# Fitting an antibody to an alanine-rich helix

The surface this antibody covers is mostly a helix rich in alanine, whose small methyl groups are interspersed with longer polar and charged side chains. It belongs to the large ribosomal subunit protein uL30m from Trebouxiophyceae. Every structure and binding outcome here is computed, and none is measured.

Target sequence: MSAEPVRKLYITLRRSFAGTRETQRKTLESLGLRYREQTVIQNNDGCTRGAISKVKHLVEVETDQAFAARKAAEAAARAAREPIRVLHPR

Starting antibody Fv: VH: QVQLVQSGAEVKKPGASVKVSCKASGYTSTVVLIHWVRQAPGQGLEWMGYILPFYNVIKYHQNFKDRVTMTRDTSISTAYMELSRLRSDDTAVYYCARSEFKDGNEIGMEYWGQGTTVTVSS VL: DIVMSQSPSSLSASVGDRVTITCKSSQSLLDDDGKNYLLAWYQQKPGKSPKLLIYWASTRASGVPDRFSGSGSGTDFTLTISSLQPEDFATYYCQQSRGGWTFGQGTKLEIK

The two are predicted to dock like this:
């Protein structure tokens, strides 16, 4: 893989706050994460990486390239679906 | 300033293949998609597929997936689209276009190549 | 594919007129995060590449004059040119990116 610097991290909260320790909750808040399945965009710096390491079991982290690939693939997959006369499952 | 420069016009016979290049110049360090879009004479725009060059991820529209190949050479900032088994109704202008992501969403196709005319005649 | 229907298919107008072009999609263009409608507008002059005017339904692309504006939500979208200029005679396309990348059939704007 060609080495382009990763400047942004896309951080998604995959597990709920329920039952988390106070220190982990504060760390999630410092990252801007408030809700399960919320994605935030943060700079790829030492402070952010340090915060992620404290809550790595609660979040998923994607590079900007990986995030773009996933979002574009999701859009392409939606093109394969035909409209339905009733509610379209997503 | 980003510019997309495409290869020159092509005249082909039915059954042949064509490979169109799209070279980016200027600063291109952001995360981008390169789309291929064609336009038959007097007709609208038809999306063919995309490539994410630095990640080498490719998706084709269903109508082209058996005949199109999209590749890239990141060392020369160039994307390629090859269409095989050409038919007369493949006569069109073929564009490359790039889009970027802003705030987690793709914006529209902000930069377009000048277009490559491909004529398929018997 | 998400079908995009533009109206009208053509229209004639005079310099200074206010022009509206509509675009309807077969399903909602709202992104899954609930923030943006994934709808763009392009201008294309004969023999030229398309030029991006509007993205996310209402955000003007860089360098696009203020007379161009986009509005709408859900499945119904409008491009408005508030005071038509001689250089605005072109074909206009809407395009969705919510499910694939599909263009409307185009609206040709001619000088009266």
């Amino acid at each position: 893989m060609s080495a382009e610097p990763v400047r942004k991290l896309y951080i998604t909260l995959r597990r709920s706050f329920a039952g988390t320790r106070e220190t982990q909750r504060k760390t999630l808040e410092s990252l801007g994460l408030r809700y399960r399945e919320q994605t935030v965009i943060q700079n790829n710096d030492g402070c952010t990486r340090g915060a992620i390491s404290k809550v790595k079991h609660l979040v998923e982290v994607e590079t900007d390239q990986a995030f773009a690939a996933r979002k574009a693939a999701e859009a392409a997959a939606r093109a394969a679906r035909e409209p339905i006369r009733v509610l379209h499952p997503r | 300033q980003v510019q997309l420069v495409q290869s020159g016009a092509e005249v082909k016979k039915p059954g042949a293949s064509v490979k169109v290049s799209c070279k980016a110049s200027g600063y291109t360090s952001t995360v981008v998609l390169i789309h291929w879009v064609r336009q038959a004479p007097g007709q609208g725009l038809e999306w063919m597929g995309y490539i994410l060059p630095f990640y080498n991820v490719i998706k084709y529209h269903q109508n082209f997936k058996d005949r199109v190949t999209m590749t890239r050479d990141t060392s020369i900032s160039t994307a390629y689209m090859e269409l095989s088994r050409l038919r007369s109704d493949d006569t069109a202008v073929y564009y490359c276009a790039r889009s970027e992501f802003k705030d987690g969403n793709e914006i529209g196709m902000e930069y377009w190549g000048q277009g490559t005319t491909v004529t398929v005649s018997s | 594919d998400i079908v995009m229907s533009q109206s009208p298919s053509s229209l004639s107008a005079s310099v200074g007129d206010r022009v509206t072009i509509t675009c309807k999609s077969s399903q909602s263009l709202l992104d899954d995060d609930g923030k943006n409608y994934l709808l763009a507008w392009y201008q294309q002059k004969p023999g030229k590449s398309p030029k991006l005017l509007i993205y996310w339904a209402s955000t003007r692309a860089s360098g696009v004059p203020d007379r161009f504006s986009g509005s709408g939500s859900g499945t119904d979208f409008t491009l408005t040119i508030s005071s038509l200029q001689p250089e605005d005679f072109a074909t206009y396309y809407c395009q969705q990116s919510r499910g694939g990348w599909t263009f409307g059939q185009g609206t040709k704007l001619e000088i009266k």

Antibody residues carry H: or L: for the heavy or light chain and are numbered sequentially along each. Unprefixed residues belong to the target. Each trial mutates the baseline, the best design so far, and is compared with it.

## Trial 1: H:V57I + L:R98K

H:Val57, in CDR-H2, has no consistent target contact. L:Arg98, in CDR-L3, lies against Arg78 and makes a backbone hydrogen bond with it, bringing like charges together.

The modelled interface after these mutations is plausibly less stable, so the baseline stays. The variant has no reliable pose to explain why. Lysine keeps the positive charge near Arg78, but either mutation could be responsible.

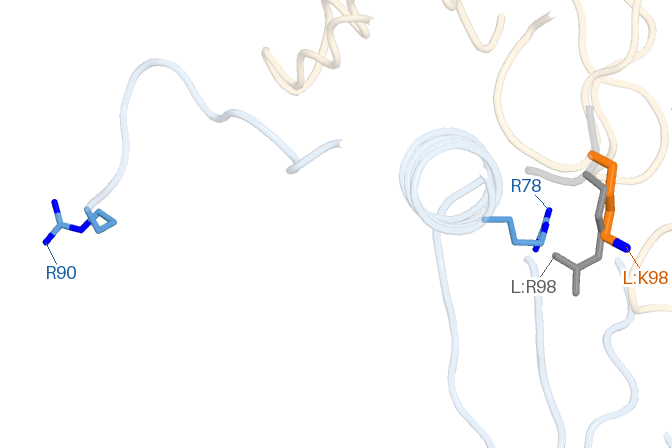
L:R98K near Arg78 and Arg90, with the old side chain gray, the new one orange and target residues blue. Only one of the repeated predictions is pictured each time, with dashes for its possible hydrogen bonds; a bond that most other predictions lack is treated as absent in the text.

## Trial 2: L:G100W + L:W101N

In CDR-L3, L:Gly100 forms a backbone-to-backbone hydrogen bond with Ala75, while L:Trp101 covers Ala72, Ala75 and Ala76.

The prediction is a large regression from the baseline, and the pair is dropped. No dependable binding geometry emerges. Tryptophan may crowd the helix at L:100, while small, polar asparagine probably cannot replace a broad ring over the alanines.

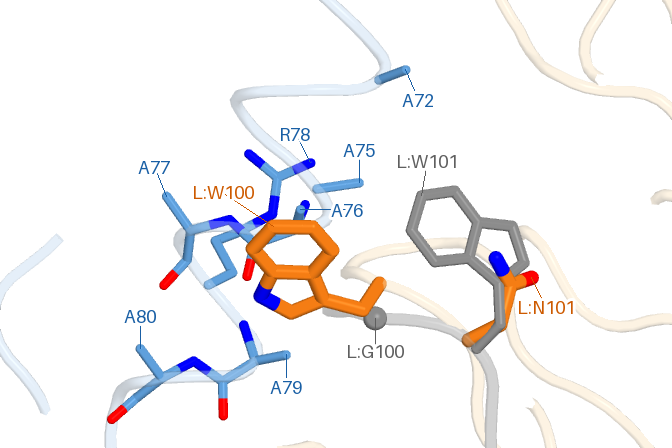
L:G100W + L:W101N laid onto the baseline pose, with Ala72 and Ala75 through Ala80.

## Trial 3: L:G100L

Leucine replaces the glycine that hydrogen-bonds to Ala75, leaving L:Trp101 intact.

Predicted affinity decreases sharply from the baseline, which is retained. The variant cannot be placed with confidence, but the loss belongs to this one mutation. The backbones likely approach too closely to admit a bulky side chain, or the loop needs a bend that glycine allows.

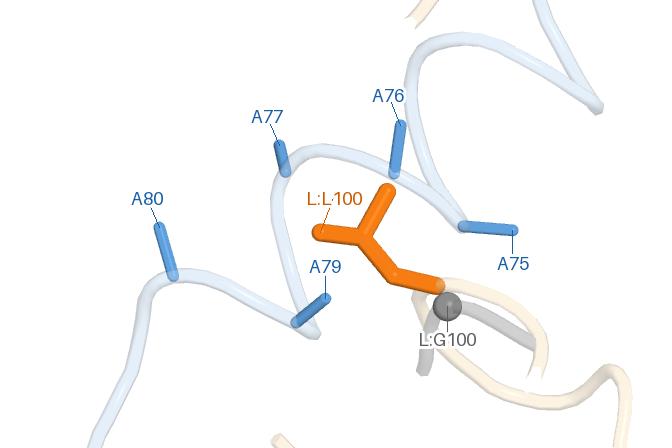
L:G100L laid onto the baseline pose, beside Ala75, Ala76, Ala77, Ala79 and Ala80.

## Trial 4: H:F54Y + L:G100L

H:Phe54, in CDR-H2, only grazes Glu4 and Gln65. It gains a hydroxyl, while leucine again replaces the glycine bonded to Ala75.

Together, the mutations are a large setback for predicted binding, and neither is kept. The pose is uncertain. L:G100L alone could account for the loss, so we learn only that the tyrosine does not rescue it.

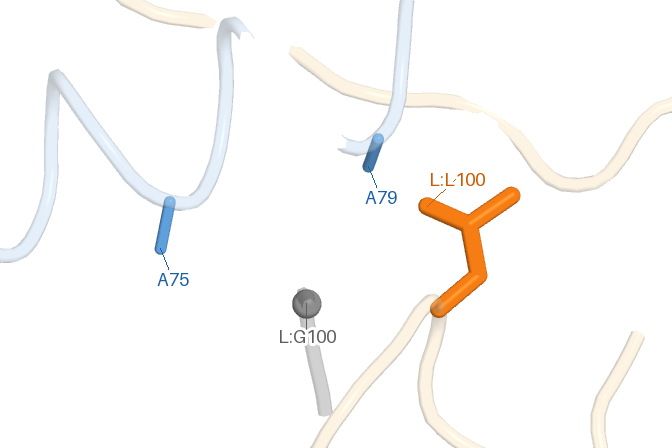
L:G100L beside Ala75 and Ala79.

## Trial 5: H:Y55Q

H:Tyr55, in CDR-H2, rests against Gln65, Ala66 and Ala69 near the beginning of the helix.

Judged against the baseline, the variant's computed hold is about as firm, and tyrosine stays. Glutamine contacts Gln65 and hydrogen-bonds to it but gives up the alanines. The polar bond may offset the lost packing, or the position may simply contribute little.

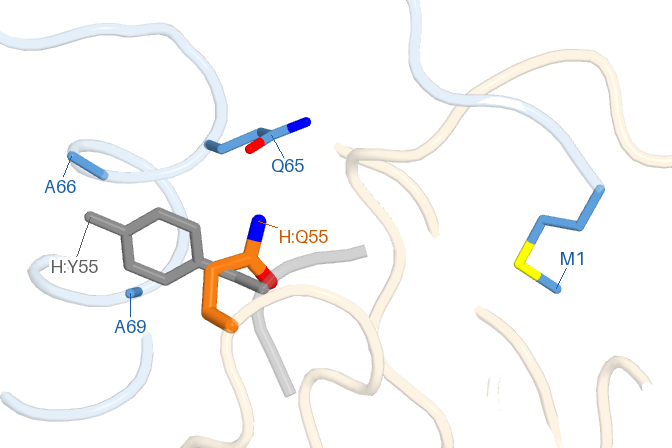
H:Y55Q with Met1, Gln65, Ala66 and Ala69.

## Trial 6: H:V57Y + H:G104M

H:Val57 has no steady partner on the target. H:Gly104, in CDR-H3, brushes Tyr10 and Ile41 on the target's strands, and Phe67 and Lys71 on its helix.

With both mutations, predicted binding comes out far weaker than for the baseline, so they are discarded. There is no trustworthy pose to show the cause. Either larger side chain might fit poorly, and their effects cannot be separated.

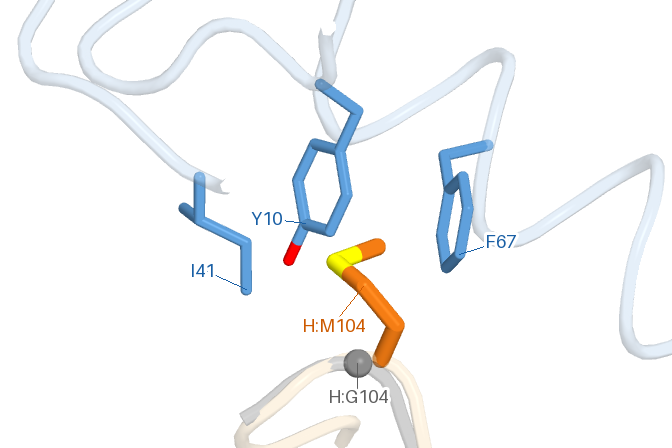
H:G104M laid onto the baseline pose, near Tyr10, Ile41 and Phe67.

## Trial 7: L:S97M

L:Ser97, in CDR-L3, makes only glancing contact with Ala75.

With methionine, the modelled interface is plausibly much less stable, and serine remains. No clear pose results, and the old contact hardly explains so large a loss. Perhaps a small residue here helps shape the loop that presents L:Gly100 and L:Trp101.

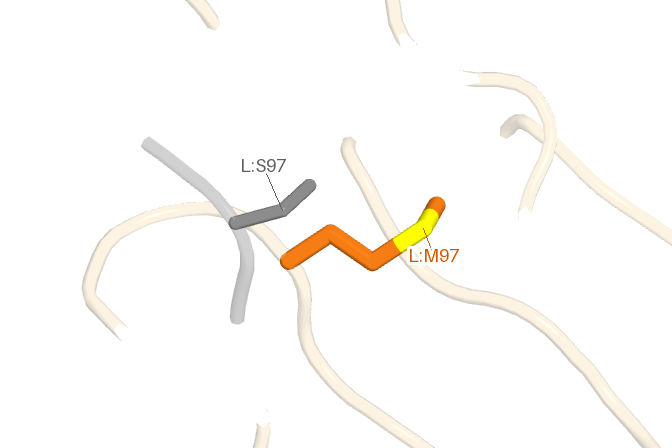
L:S97M, with no target residue close enough to be drawn.

## Trial 8: L:D32W

L:Asp32, in CDR-L1, forms a salt bridge with Arg78.

Tryptophan registers as a predicted regression from the baseline and is not adopted. Its placement is unresolved, but a neutral ring cannot make a salt bridge. Losing that charge pairing is a likely cost, and the added bulk may contribute.

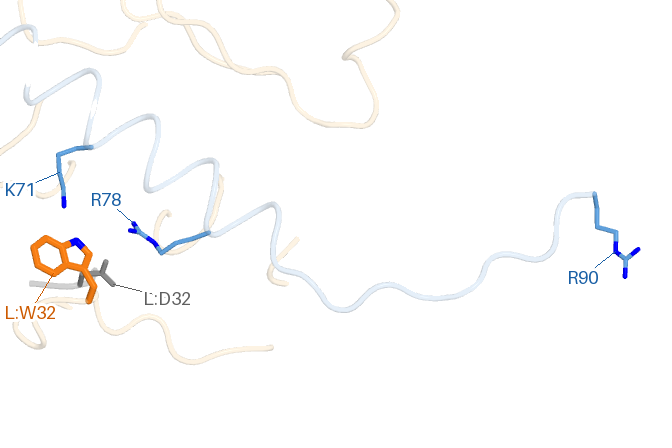
L:D32W with Lys71, Arg78 and Arg90.

## Trial 9: L:R98Y

Tyrosine replaces L:Arg98, which leans on Arg78 and makes a backbone hydrogen bond with it despite their shared positive charge.

Computed affinity increases, and this variant becomes the baseline. L:Tyr98 preserves both the bond and the packing, while H:Leu52 gains contact with Ala68. The likely benefit is a neutral ring that lies against arginine without repelling it. The lysine in trial 1 offers no such relief.

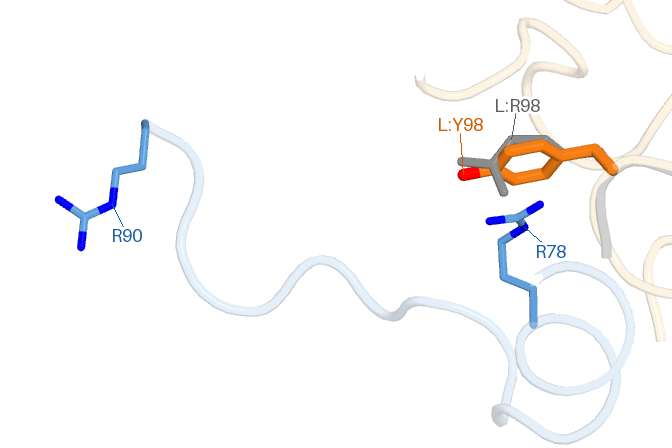
L:R98Y near Arg78 and Arg90.

## Trial 10: H:Y55T

With L:R98Y carried forward, threonine replaces the H:Tyr55 ring that spans Gln65, Ala66 and Ala69.

The mutation is roughly neutral for predicted binding, leaving the baseline unchanged. Threonine touches only Gln65. Since it matches tyrosine even without the hydrogen bond that glutamine makes, the ring's alanine contacts probably add little.

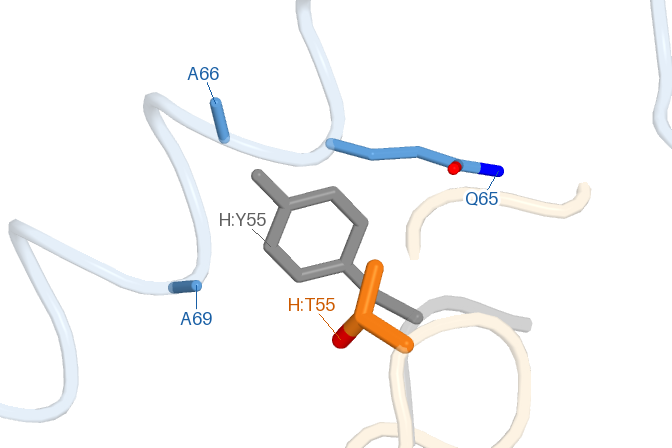
H:Y55T with Gln65, Ala66 and Ala69.

## Trial 11: H:F54N

In this baseline, H:Phe54 just skims Gln65. Asparagine makes the position smaller and polar.

The variant's modelled hold is neither appreciably firmer nor looser, so phenylalanine stays. Asparagine also skims Gln65. Elsewhere, a hydrogen bond from H:Thr30 to Gln65 disappears, as does the H:Leu52 contact with Ala68, suggesting that neither is essential.

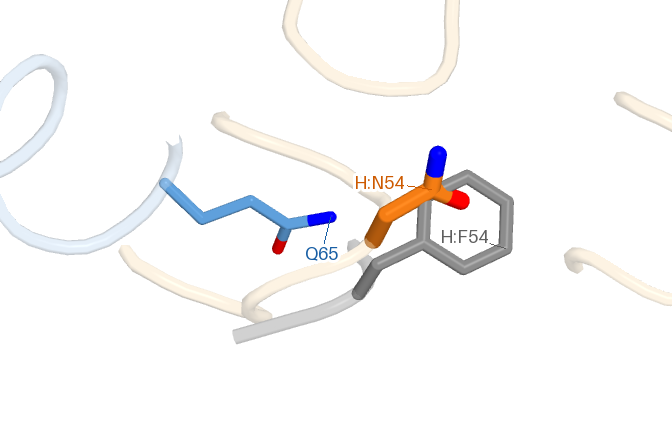
H:F54N beside Gln65.

## Trial 12: H:D103F + L:G99V

H:Asp103, in CDR-H3, scarcely reaches Ile41. L:Gly99, in CDR-L3, lightly touches Ala75, Arg78 and Ala79.

With this pair, predicted binding comes out weaker than for the baseline, and both are left behind. The antibody sits differently, with H:Phe103 grazing Thr39 and L:Val99 against Arg78 and Glu82. Either mutation could drive the shift, and the new contacts apparently do not repay the altered fit.

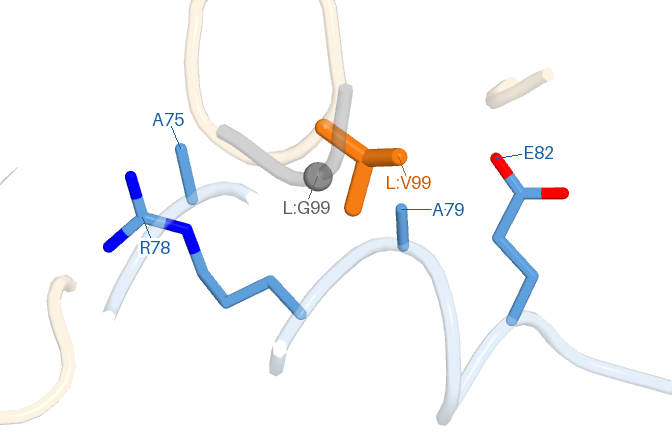
L:G99V with Ala75, Arg78, Ala79 and Glu82.

## Trial 13: H:S29Y + H:G104F

H:Ser29, in CDR-H1, has marginal contact with Glu4. H:Gly104 still only brushes Tyr10, Ile41, Phe67 and Lys71.

The modelled interface after these mutations is plausibly far more stable, and both join the baseline. H:Tyr29 lies against Glu4 and Arg7, while H:Phe104 settles onto Tyr10, Thr39, Ile41 and Phe67. In addition, H:Phe101 reaches Phe67, H:Asp103 makes a backbone hydrogen bond with Tyr10, and L:Asp33 forms a salt bridge with Lys71. The H:Thr30 bond to Gln65 is lost.

The rings probably help by extending the interface beyond the helix, although neither is tested alone. Flat, rigid phenylalanine may suit the largely hydrophobic patch better than the methionine of trial 6, or that loss may stem from H:V57Y.

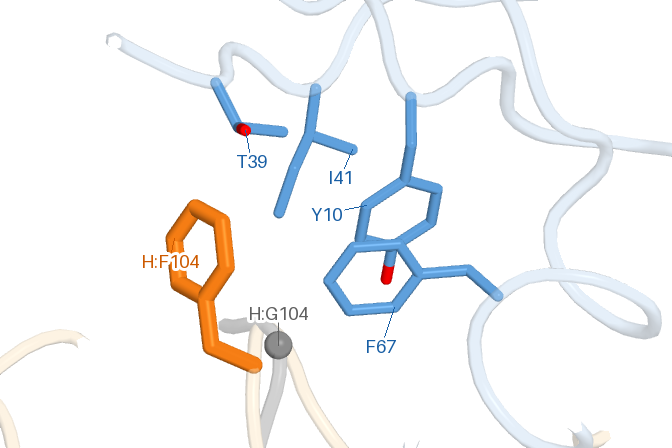
H:G104F with Tyr10, Thr39, Ile41 and Phe67.

## Trial 14: H:F101M

H:Phe101, in CDR-H3, now sits against Phe67, Ala68 and Lys71.

The prediction for methionine is essentially no change from the baseline, which keeps phenylalanine. Methionine reaches the same residues, suggesting that hydrophobic bulk is enough here, with or without a ring.

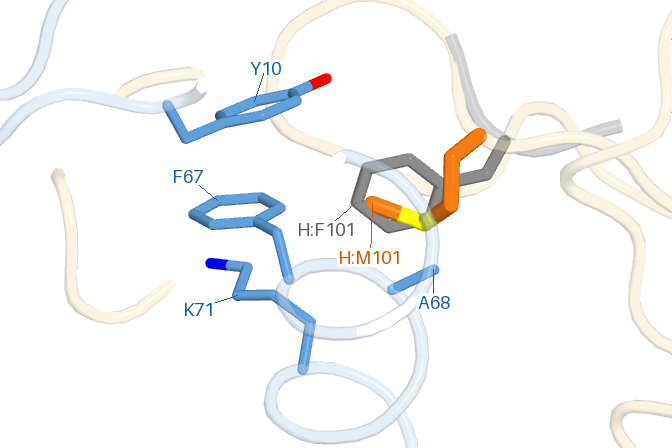
H:F101M with Tyr10, Phe67, Ala68 and Lys71.

## Trial 15: H:F54N

Asparagine again replaces H:Phe54, which in the current baseline rests against Glu4.

Expected affinity is approximately maintained, and the baseline stands. Asparagine keeps the Glu4 contact. A neutral result in both backgrounds suggests that this position does not depend on an aromatic side chain.

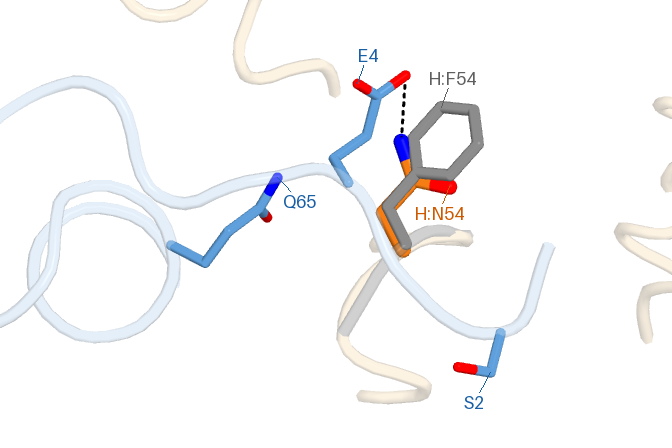
H:F54N with Ser2, Glu4 and Gln65.

## The resulting design: H:S29Y + H:G104F + L:R98Y

The best design in the series carries the mutations of trials 9 and 13. It is predicted to bind far better than the start, with moderate confidence in the modelled interface.

Final sequence: VH: QVQLVQSGAEVKKPGASVKVSCKASGYTYTVVLIHWVRQAPGQGLEWMGYILPFYNVIKYHQNFKDRVTMTRDTSISTAYMELSRLRSDDTAVYYCARSEFKDFNEIGMEYWGQGTTVTVSS VL: DIVMSQSPSSLSASVGDRVTITCKSSQSLLDDDGKNYLLAWYQQKPGKSPKLLIYWASTRASGVPDRFSGSGSGTDFTLTISSLQPEDFATYYCQQSYGGWTFGQGTKLEIK

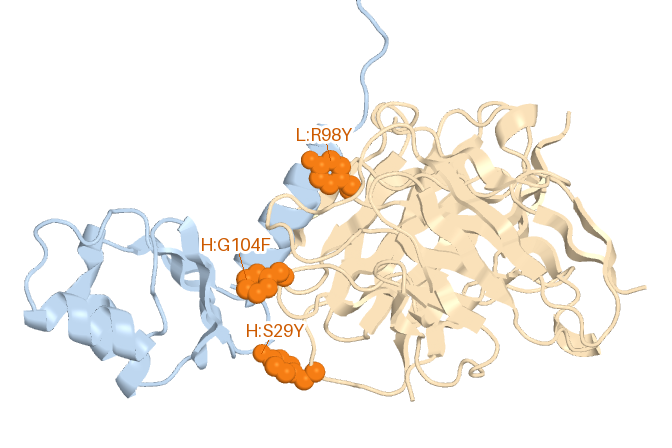
The whole final complex, with the target pale blue, the antibody pale orange and side chains that differ from the start as orange spheres.

## What this target wants from a binder

Along the helix, the predictions favor close backbone contact and broad side chains over the alanines. Glycine at L:100 bonds to Ala75, with L:Trp101, H:Tyr50 and H:Leu52 covering the alanine face. Around the positive charges they favor acidic partners, L:Asp31 and L:Asp33 for Lys71 and L:Asp32 for Arg78, plus a neutral tyrosine at L:98.

Beyond the helix, they favor tyrosine at H:29 together with phenylalanine at H:104, reaching the Glu4 loop and the patch around Tyr10, Ile41 and Phe67. H:101 accepts phenylalanine or methionine, while H:54 and H:55 tolerate smaller polar residues.

The predictions argue against bulk at L:97 or L:100, a positive charge at L:98, and trading the L:Asp32 salt bridge for tryptophan. They also disfavor H:V57Y + H:G104M and H:D103F + L:G99V, though only as pairs.